# Nanobody variants at a mixed charged and nonpolar site on a DUF86 protein

The site on this DUF86 domain-containing protein posed a problem of mixed chemistry. Its largely helical surface set acidic and basic side chains among nonpolar ones, so a nanobody had to cover hydrophobic groups without stranding nearby charges. All structures were computed, and every verdict on binding was a prediction from a modeled interface, not a measurement.

Target sequence: MKEHERNARILSSIISYCEQIDTTVRHFGKEYKIFLNNPIYRNAVSLCILQIGEQVGHLSDNFKLLHKEIPWRDIKLMRNIVAHRYGTVDHSITWDVVENDIPALEAFCRNILKKES

Starting nanobody: DVQLVESGGGLVQAGGSLRVSCAASGRTDDIAATGWFRQAPGKEREFVAAIRWSTDSTYYADSVKGRFTISRDSAKNTVYLQMNSLKPEDTAVYYCAASEYVSLNPEYIGKHVDYWGQGTQVTVSS

This is the structural model for those sequences.
Amino acid sequence: MKEHERNARILSSIISYCEQIDTTVRHFGKEYKIFLNNPIYRNAVSLCILQIGEQVGHLSDNFKLLHKEIPWRDIKLMRNIVAHRYGTVDHSITWDVVENDIPALEAFCRNILKKES
Amino acid sequence: DVQLVESGGGLVQAGGSLRVSCAASGRTDDIAATGWFRQAPGKEREFVAAIRWSTDSTYYADSVKGRFTISRDSAKNTVYLQMNSLKPEDTAVYYCAASEYVSLNPEYIGKHVDYWGQGTQVTVSS
């Protein structure tokens, strides 16, 4: 598989995980209290965040250099929030990722795919 | 763990300039952003400035925009705050801060801090 095709598949996978987070939020409810009190909800969101970080790690270095305005390292580091804070009683940072970062990330990926198609 | 050590505080007259530095050491691989907060006597600690390590994008509180400049030396893991046109109301203890998380949304920069420095006093006399 050519590098350009692989990177495009990675971006599409990231978009799919962002859409799965949106579906999960719509299913359980867009309220921190619901998220805080429901571990099934948190597990579904957390898996998607972990996979997003994994997918970003597979993007080629040349591709990241072509799109250096996007904070790829920060997107990859989102998985650390899940890995380091899942067992805590405070899930507010994970919720902030869902509310504030996931829409921005989806927009980044969609814009790249539009420009490169 | 990450350790943050500030230096460069002091006494300066209004209208003057001062530069504070923050050296980060330890496990710095997961740091997403560093920045500065300040706390004046009797007030809550407030956000001053931050720099995103991935892109070197900078963010400032409205009260310091145009007067303060944050910068970073990645080779030394050191963050600087250049403070120009200082006012008596800038008098505070300045704290270096670092976080393993930085929001993709600029409105939420500075909301989460994982590591704090000891603070350095900046006093601006009138």

Residues were numbered sequentially along each chain, not by an antibody scheme, and edited positions always belonged to the binder. Each variant was built on, and compared with, the template: the best design up to that point.

## 1. Positions 30, 52 and 114

The first variant changed D to V at position 30 (CDR1), R to N at position 52 (CDR2) and D to E at position 114 (CDR3). D30 had only grazed the target, while R52 and D114 formed salt bridges with target D74 and R85, respectively. Computed binding went down. N52 made just a hydrogen bond to target D74, and both salt bridges disappeared, a plausible cause.

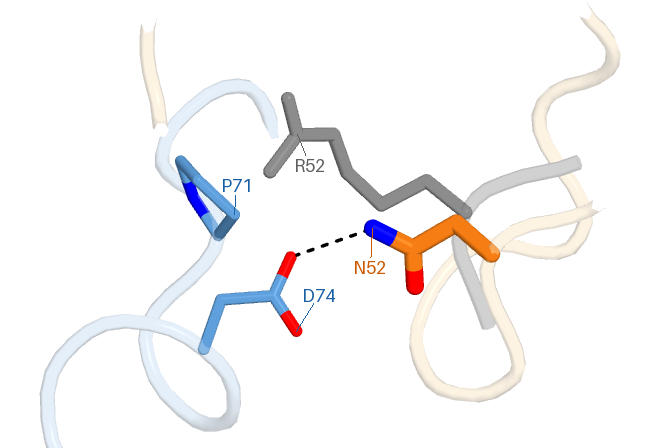
R to N at position 52 beside target P71 and D74, with the old side chain gray, the new one orange and target residues blue. Each close-up shows one of several predicted models, with close polar atoms joined by dashes; the text goes by what most predictions agree on, which may be fewer bonds.

## 2. Positions 54 and 114

S to I at position 54 accompanied D to E at position 114. S54 had rested against target P71 and hydrogen-bonded to D74, and D114 had paired with target R85. Predicted affinity fell sharply. No reliable complex emerged, so the missing serine hydroxyl could only be suspected.

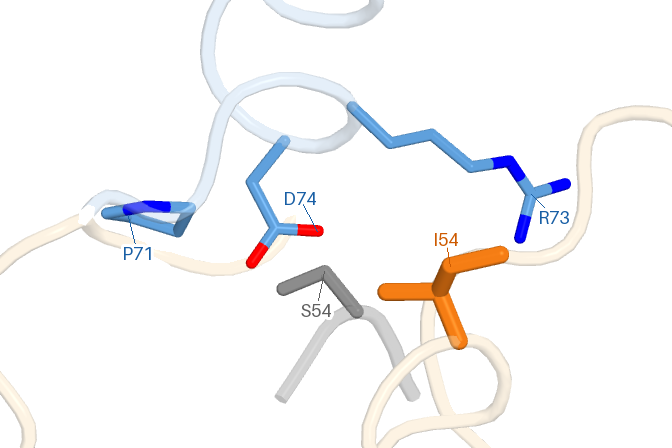
S to I at position 54, with target P71, R73 and D74.

## 3. Positions 54 and 104

The edits were S to Y at position 54, beside target P71 and D74, and L to A at position 104, where leucine had nestled among target P71, I75, M78, D101 and L105. A much weaker binder was expected. Its placement was uncertain, but tyrosine may have crowded one spot while alanine underfilled the other.

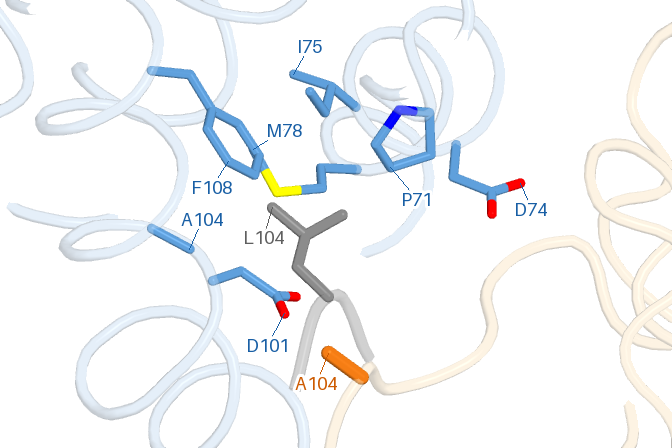
L to A at position 104, with target P71, I75, M78 and D101.

## 4. Position 102

V to K at position 102 replaced a CDR3 side chain lying against target D74. This edit alone was predicted to impair binding severely. The model found no dependable arrangement, leaving unexplained why a positive charge fared so poorly beside an aspartate.

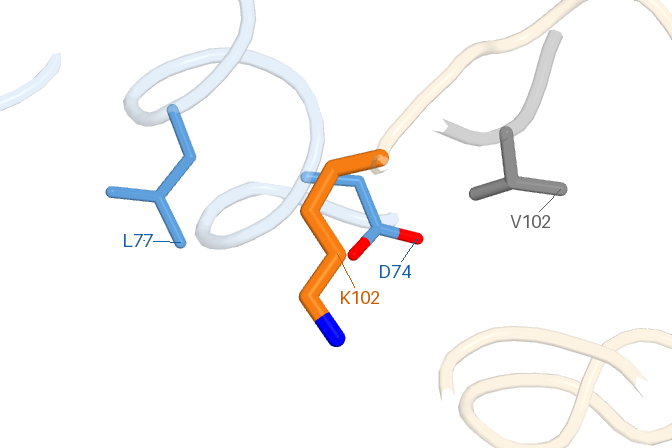
V to K at position 102, with target D74 and L77.

## 5. Positions 52, 55 and 104

This variant combined R to K at position 52, T to L at position 55 and L to F at position 104. The old residues had, respectively, paired with target D74, touched P71 and occupied the patch around I75 and M78. Computed binding was essentially unchanged, and the template stayed. K52 preserved the salt bridge and F104 reached target F108, but L55 left P71, so gains and losses may have canceled.

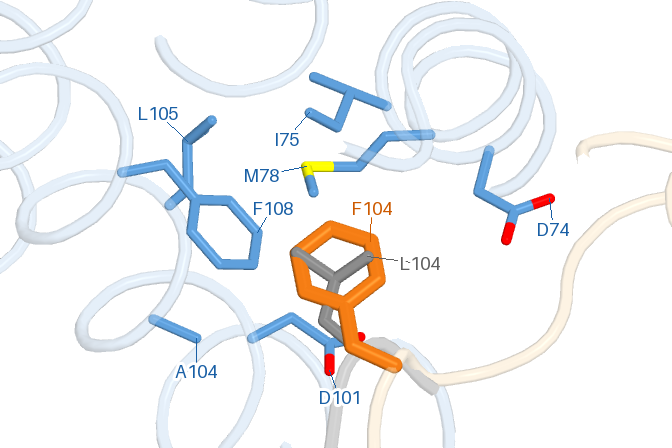
L to F at position 104, with target I75, M78 and F108.

## 6. Positions 30, 52 and 104

D to P at position 30 joined R to H at position 52 and L to Y at position 104. These replaced a marginal contact, the salt bridge to target D74 and the leucine against target I75 and M78. Predicted affinity dropped steeply. Without a trustworthy structure, a stiffened loop, a lost charge and a buried hydroxyl all remained possible causes.

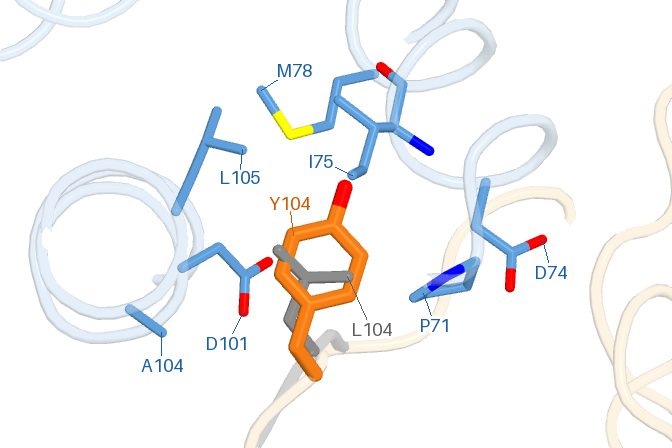
L to Y at position 104, with target I75, M78 and D101.

## 7. Positions 105, 106 and 112

CDR3 received N to T at position 105, P to K at position 106 and H to Y at position 112. N105 had brushed target N100 and D101, P106 had no stable partner, and H112 had contacted target I93 and hydrogen-bonded to D96. The combination was predicted to improve binding and became the template. Y112 kept both interactions, while T105 and K106 made only glancing contact. A larger ring or altered loop shape may have helped, but the contacts did not settle it.

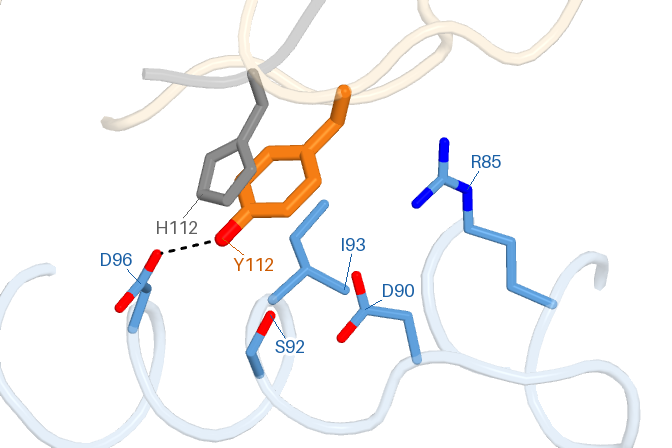
H to Y at position 112, with target I93 and D96.

## 8. Positions 52, 100 and 102

The edits were R to D at position 52, E to T at position 100 and V to N at position 102. R52 and V102 had engaged target D74, while E100 had contacted target N80 and hydrogen-bonded to H84. This variant was expected to be a weaker binder. D52 put a negative charge beside target D74, probably causing repulsion, and T100 lost the bond to H84.

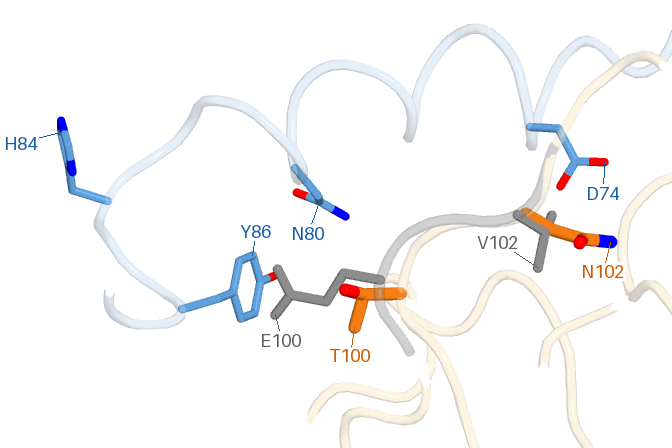
E to T at position 100 and V to N at position 102, with target D74, N80 and H84.

## 9. Positions 30 and 101

D to Y at position 30 was paired with Y to Q at position 101. D30 had leaned on target H84, and Y101 had spanned target M78, I81, I93 and V97 while hydrogen-bonding to D101. Predicted affinity fell. Y30 retained its contact, but Q101 reached only target I81, suggesting that the patch needed a broad ring.

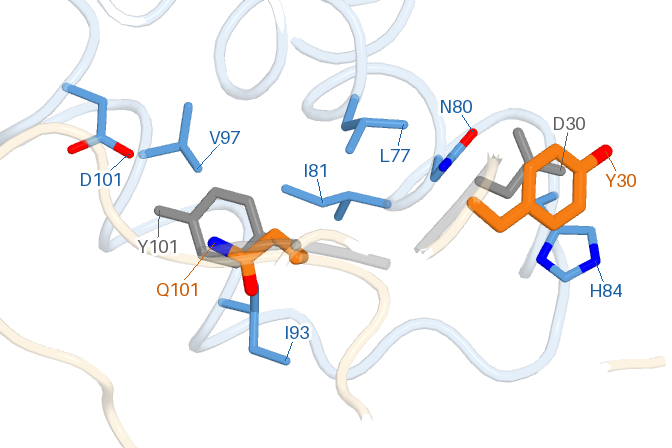
Y to Q at position 101 and D to Y at position 30, with target I81, H84, I93 and V97.

## 10. Position 32

A to V at position 32 enlarged a CDR1 residue that had skimmed target R73, D74 and L77. Computed binding went up, and the edit entered the template. V32 settled against target D74, and binder D30 gained a hydrogen bond to target N80. The two extra methyl groups probably filled a small gap.

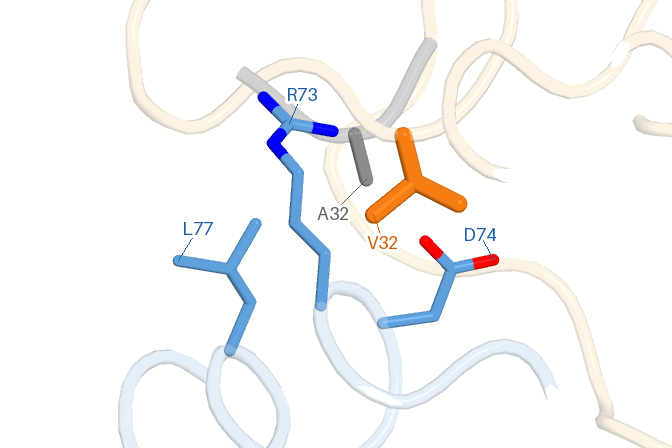
A to V at position 32, with target R73, D74 and L77.

## 11. Positions 31 and 55

I to E at position 31 came with T to I at position 55. The backbone of I31 had hydrogen-bonded to target R73, and T55 had touched target P71. The pair was predicted to impair binding. Both interactions persisted, so the contacts offered no explanation.

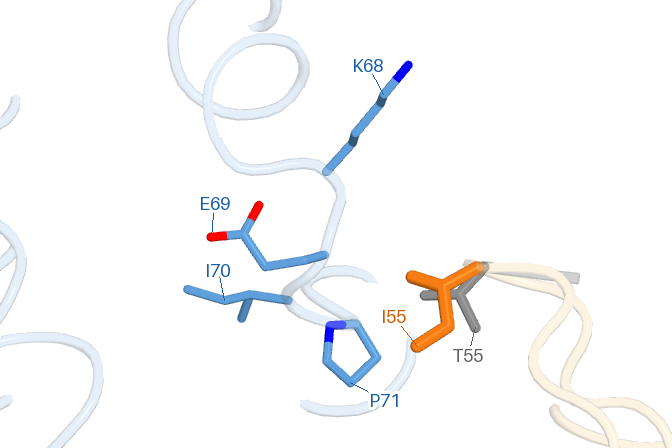
T to I at position 55, with target K68 and P71.

## 12. Positions 103 and 104

S to Q at position 103 accompanied L to F at position 104. Both old residues had hydrogen-bonded to target D101, L104 through its backbone while also covering I75 and M78. Computed binding declined. F104 kept those interactions, but Q103 exchanged its bond for contact with target N100. Since F104 had been tolerated in variant 5, glutamine was the likelier cause, although binder D114 also lost its salt bridge.

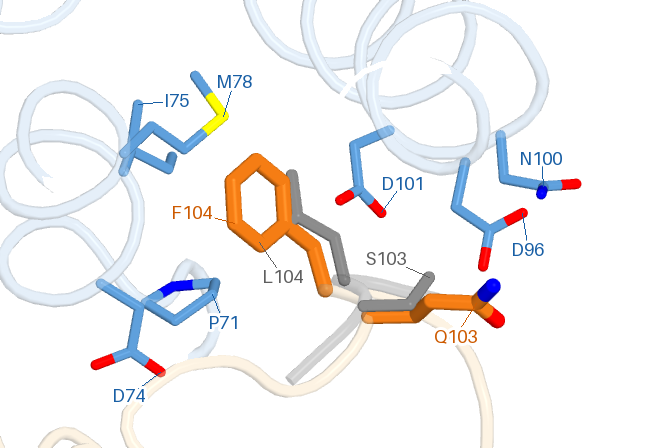
L to F at position 104 and S to Q at position 103, with target I75, M78, N100 and D101.

## 13. Positions 106 and 112

The edits were K to R at position 106, which had grazed target N100, and Y to F at position 112, which had contacted target I93 and hydrogen-bonded to D96. Predicted affinity held roughly level, and neither edit was kept. F112 retained the packing without the hydrogen bond, a loss perhaps offset by a new salt bridge from R106 to target D96.

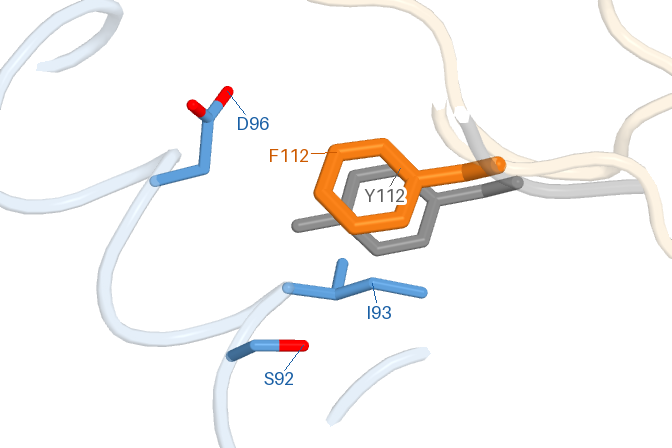
Y to F at position 112, with target I93 and D96.

## 14. Positions 32, 54 and 101

V to A at position 32 joined S to M at position 54 and Y to F at position 101. V32 had pressed against target D74, while the S54 and Y101 hydroxyls had bonded to target D74 and D101, respectively. A weaker binder was expected. F101 still covered the nonpolar patch, but both hydrogen bonds vanished and A32 made little contact; each loss could have contributed.

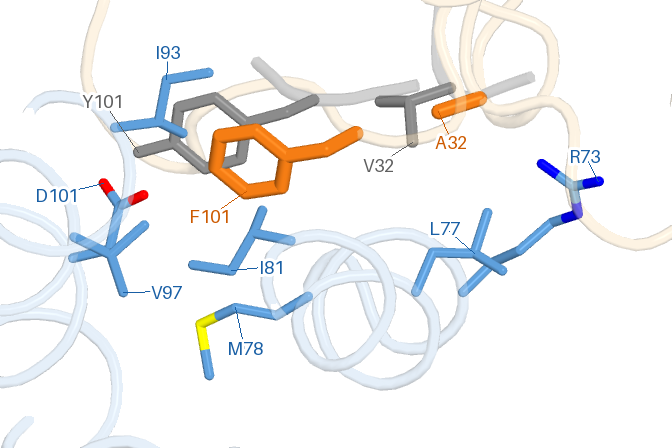
Y to F at position 101 and V to A at position 32, with target L77, I81, V97 and D101.

## 15. Positions 102 and 114

V to I at position 102 altered a residue by then lacking a stable partner, and D to N at position 114 neutralized the partner of target R85. Predicted affinity rose, making this the template. Neither new residue held a lasting contact, but binder D30 now formed a salt bridge with target R85. The benefit was probably indirect and could not be assigned to either edit.

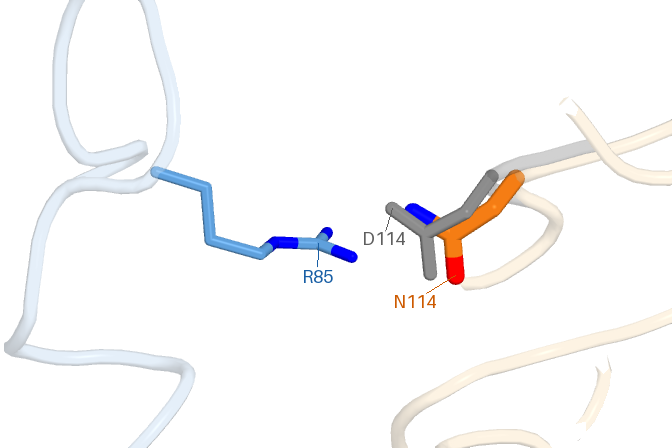
D to N at position 114, with target R85.

## 16. Position 52

R to K at position 52 was tested alone. The arginine had lain against target P71 and D74, forming a salt bridge with the latter. Computed binding went down sharply. K52 scarcely reached either residue. Lysine had maintained the bridge in variant 5, so its shorter reach apparently sufficed only in some surroundings.

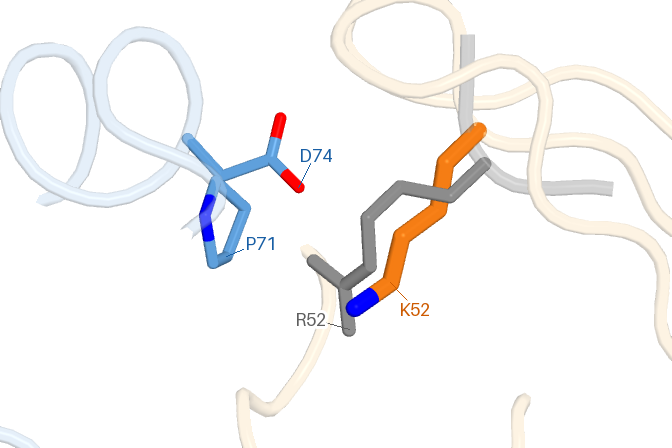
R to K at position 52, with target P71 and D74.

## 17. Positions 104 and 111

L to R at position 104 was combined with K to S at position 111. L104 had covered target I75, M78 and D101, while K111 had touched target S92 and paired with D96. The edits were predicted to impair binding greatly. R104 kept its backbone bond to target D101 but abandoned I75 and M78, and S111 lost contact. Forfeiting both nonpolar packing and an ion pair was the likely cost.

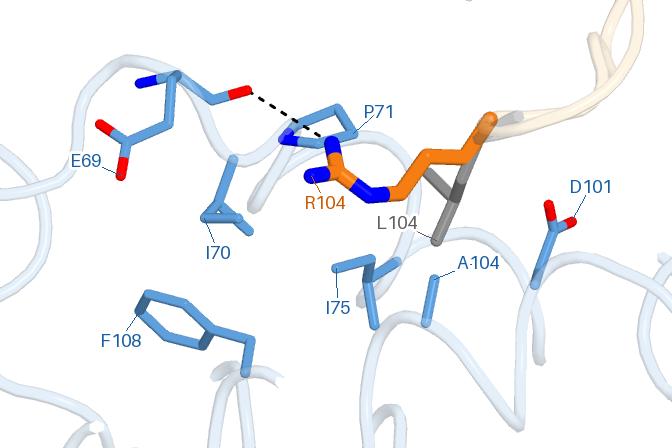
L to R at position 104, with target P71, I75 and D101.

## 18. Positions 104 and 106

L to P at position 104 came with K to R at position 106. L104 had supplied packing and a backbone hydrogen bond to target D101, and K106 had touched target N100. Predicted affinity fell. P104 kept the packing but, lacking an amide hydrogen, lost the bond. New salt bridges from R106 to target D96 and D101 apparently could not offset this and the loss of binder K111's bridge to D96.

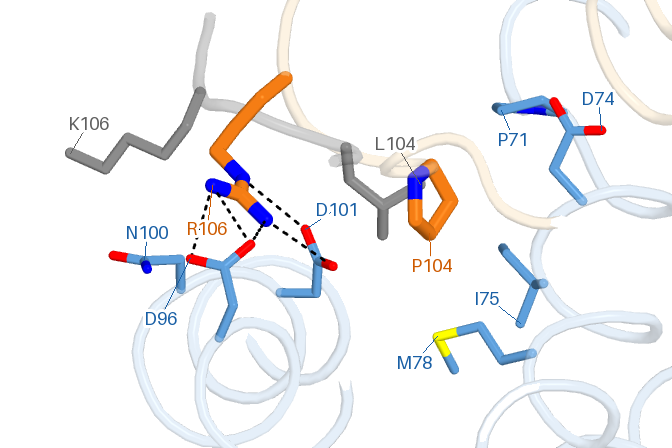
L to P at position 104 and K to R at position 106, with target I75, M78, D96 and D101.

## What the predictions favored

Variant 15 was the best design overall, carrying V32, I102, T105, K106, Y112 and N114. Its interface was modeled with confidence, and it was expected to be a much stronger binder than the starting nanobody.

Final nanobody: DVQLVESGGGLVQAGGSLRVSCAASGRTDDIVATGWFRQAPGKEREFVAAIRWSTDSTYYADSVKGRFTISRDSAKNTVYLQMNSLKPEDTAVYYCAASEYISLTKEYIGKYVNYWGQGTQVTVSS

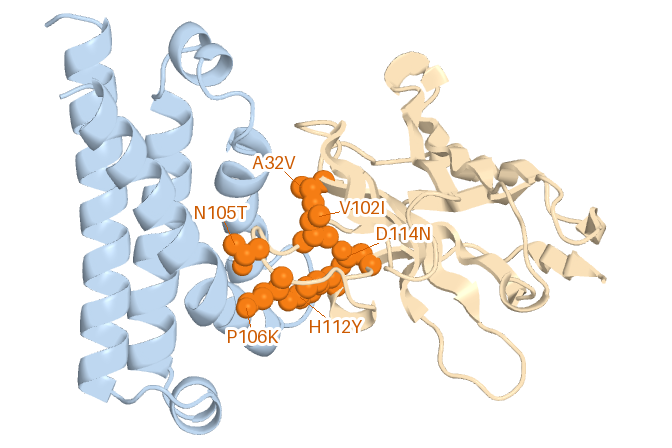
The final complex, with the target pale blue, the binder pale orange and side chains that differ from the start as orange spheres.

The predictions favored nonpolar packing combined with well-placed partners for the target's aspartates, although many edits were tested only in groups. Around target D74, the preferred binder residues were a long, cationic R52, a small hydrogen-bonding S54 and a compact V32. Binder Y101 and L104 covered the nonpolar surface of target I75, M78, I81, I93 and V97. Target D101 accepted hydrogen bonds from the Y101 hydroxyl, S103 and the backbone of L104. At the edges, binder K111 and Y112 engaged target D96, while the acidic D30 and E100 met target R85.

The predictions argued against shortening or reversing the charged side chain at binder position 52, enlarging position 54, removing the ring at 101, placing lysine at 102, or giving 104 a tiny, polar, charged or proline residue.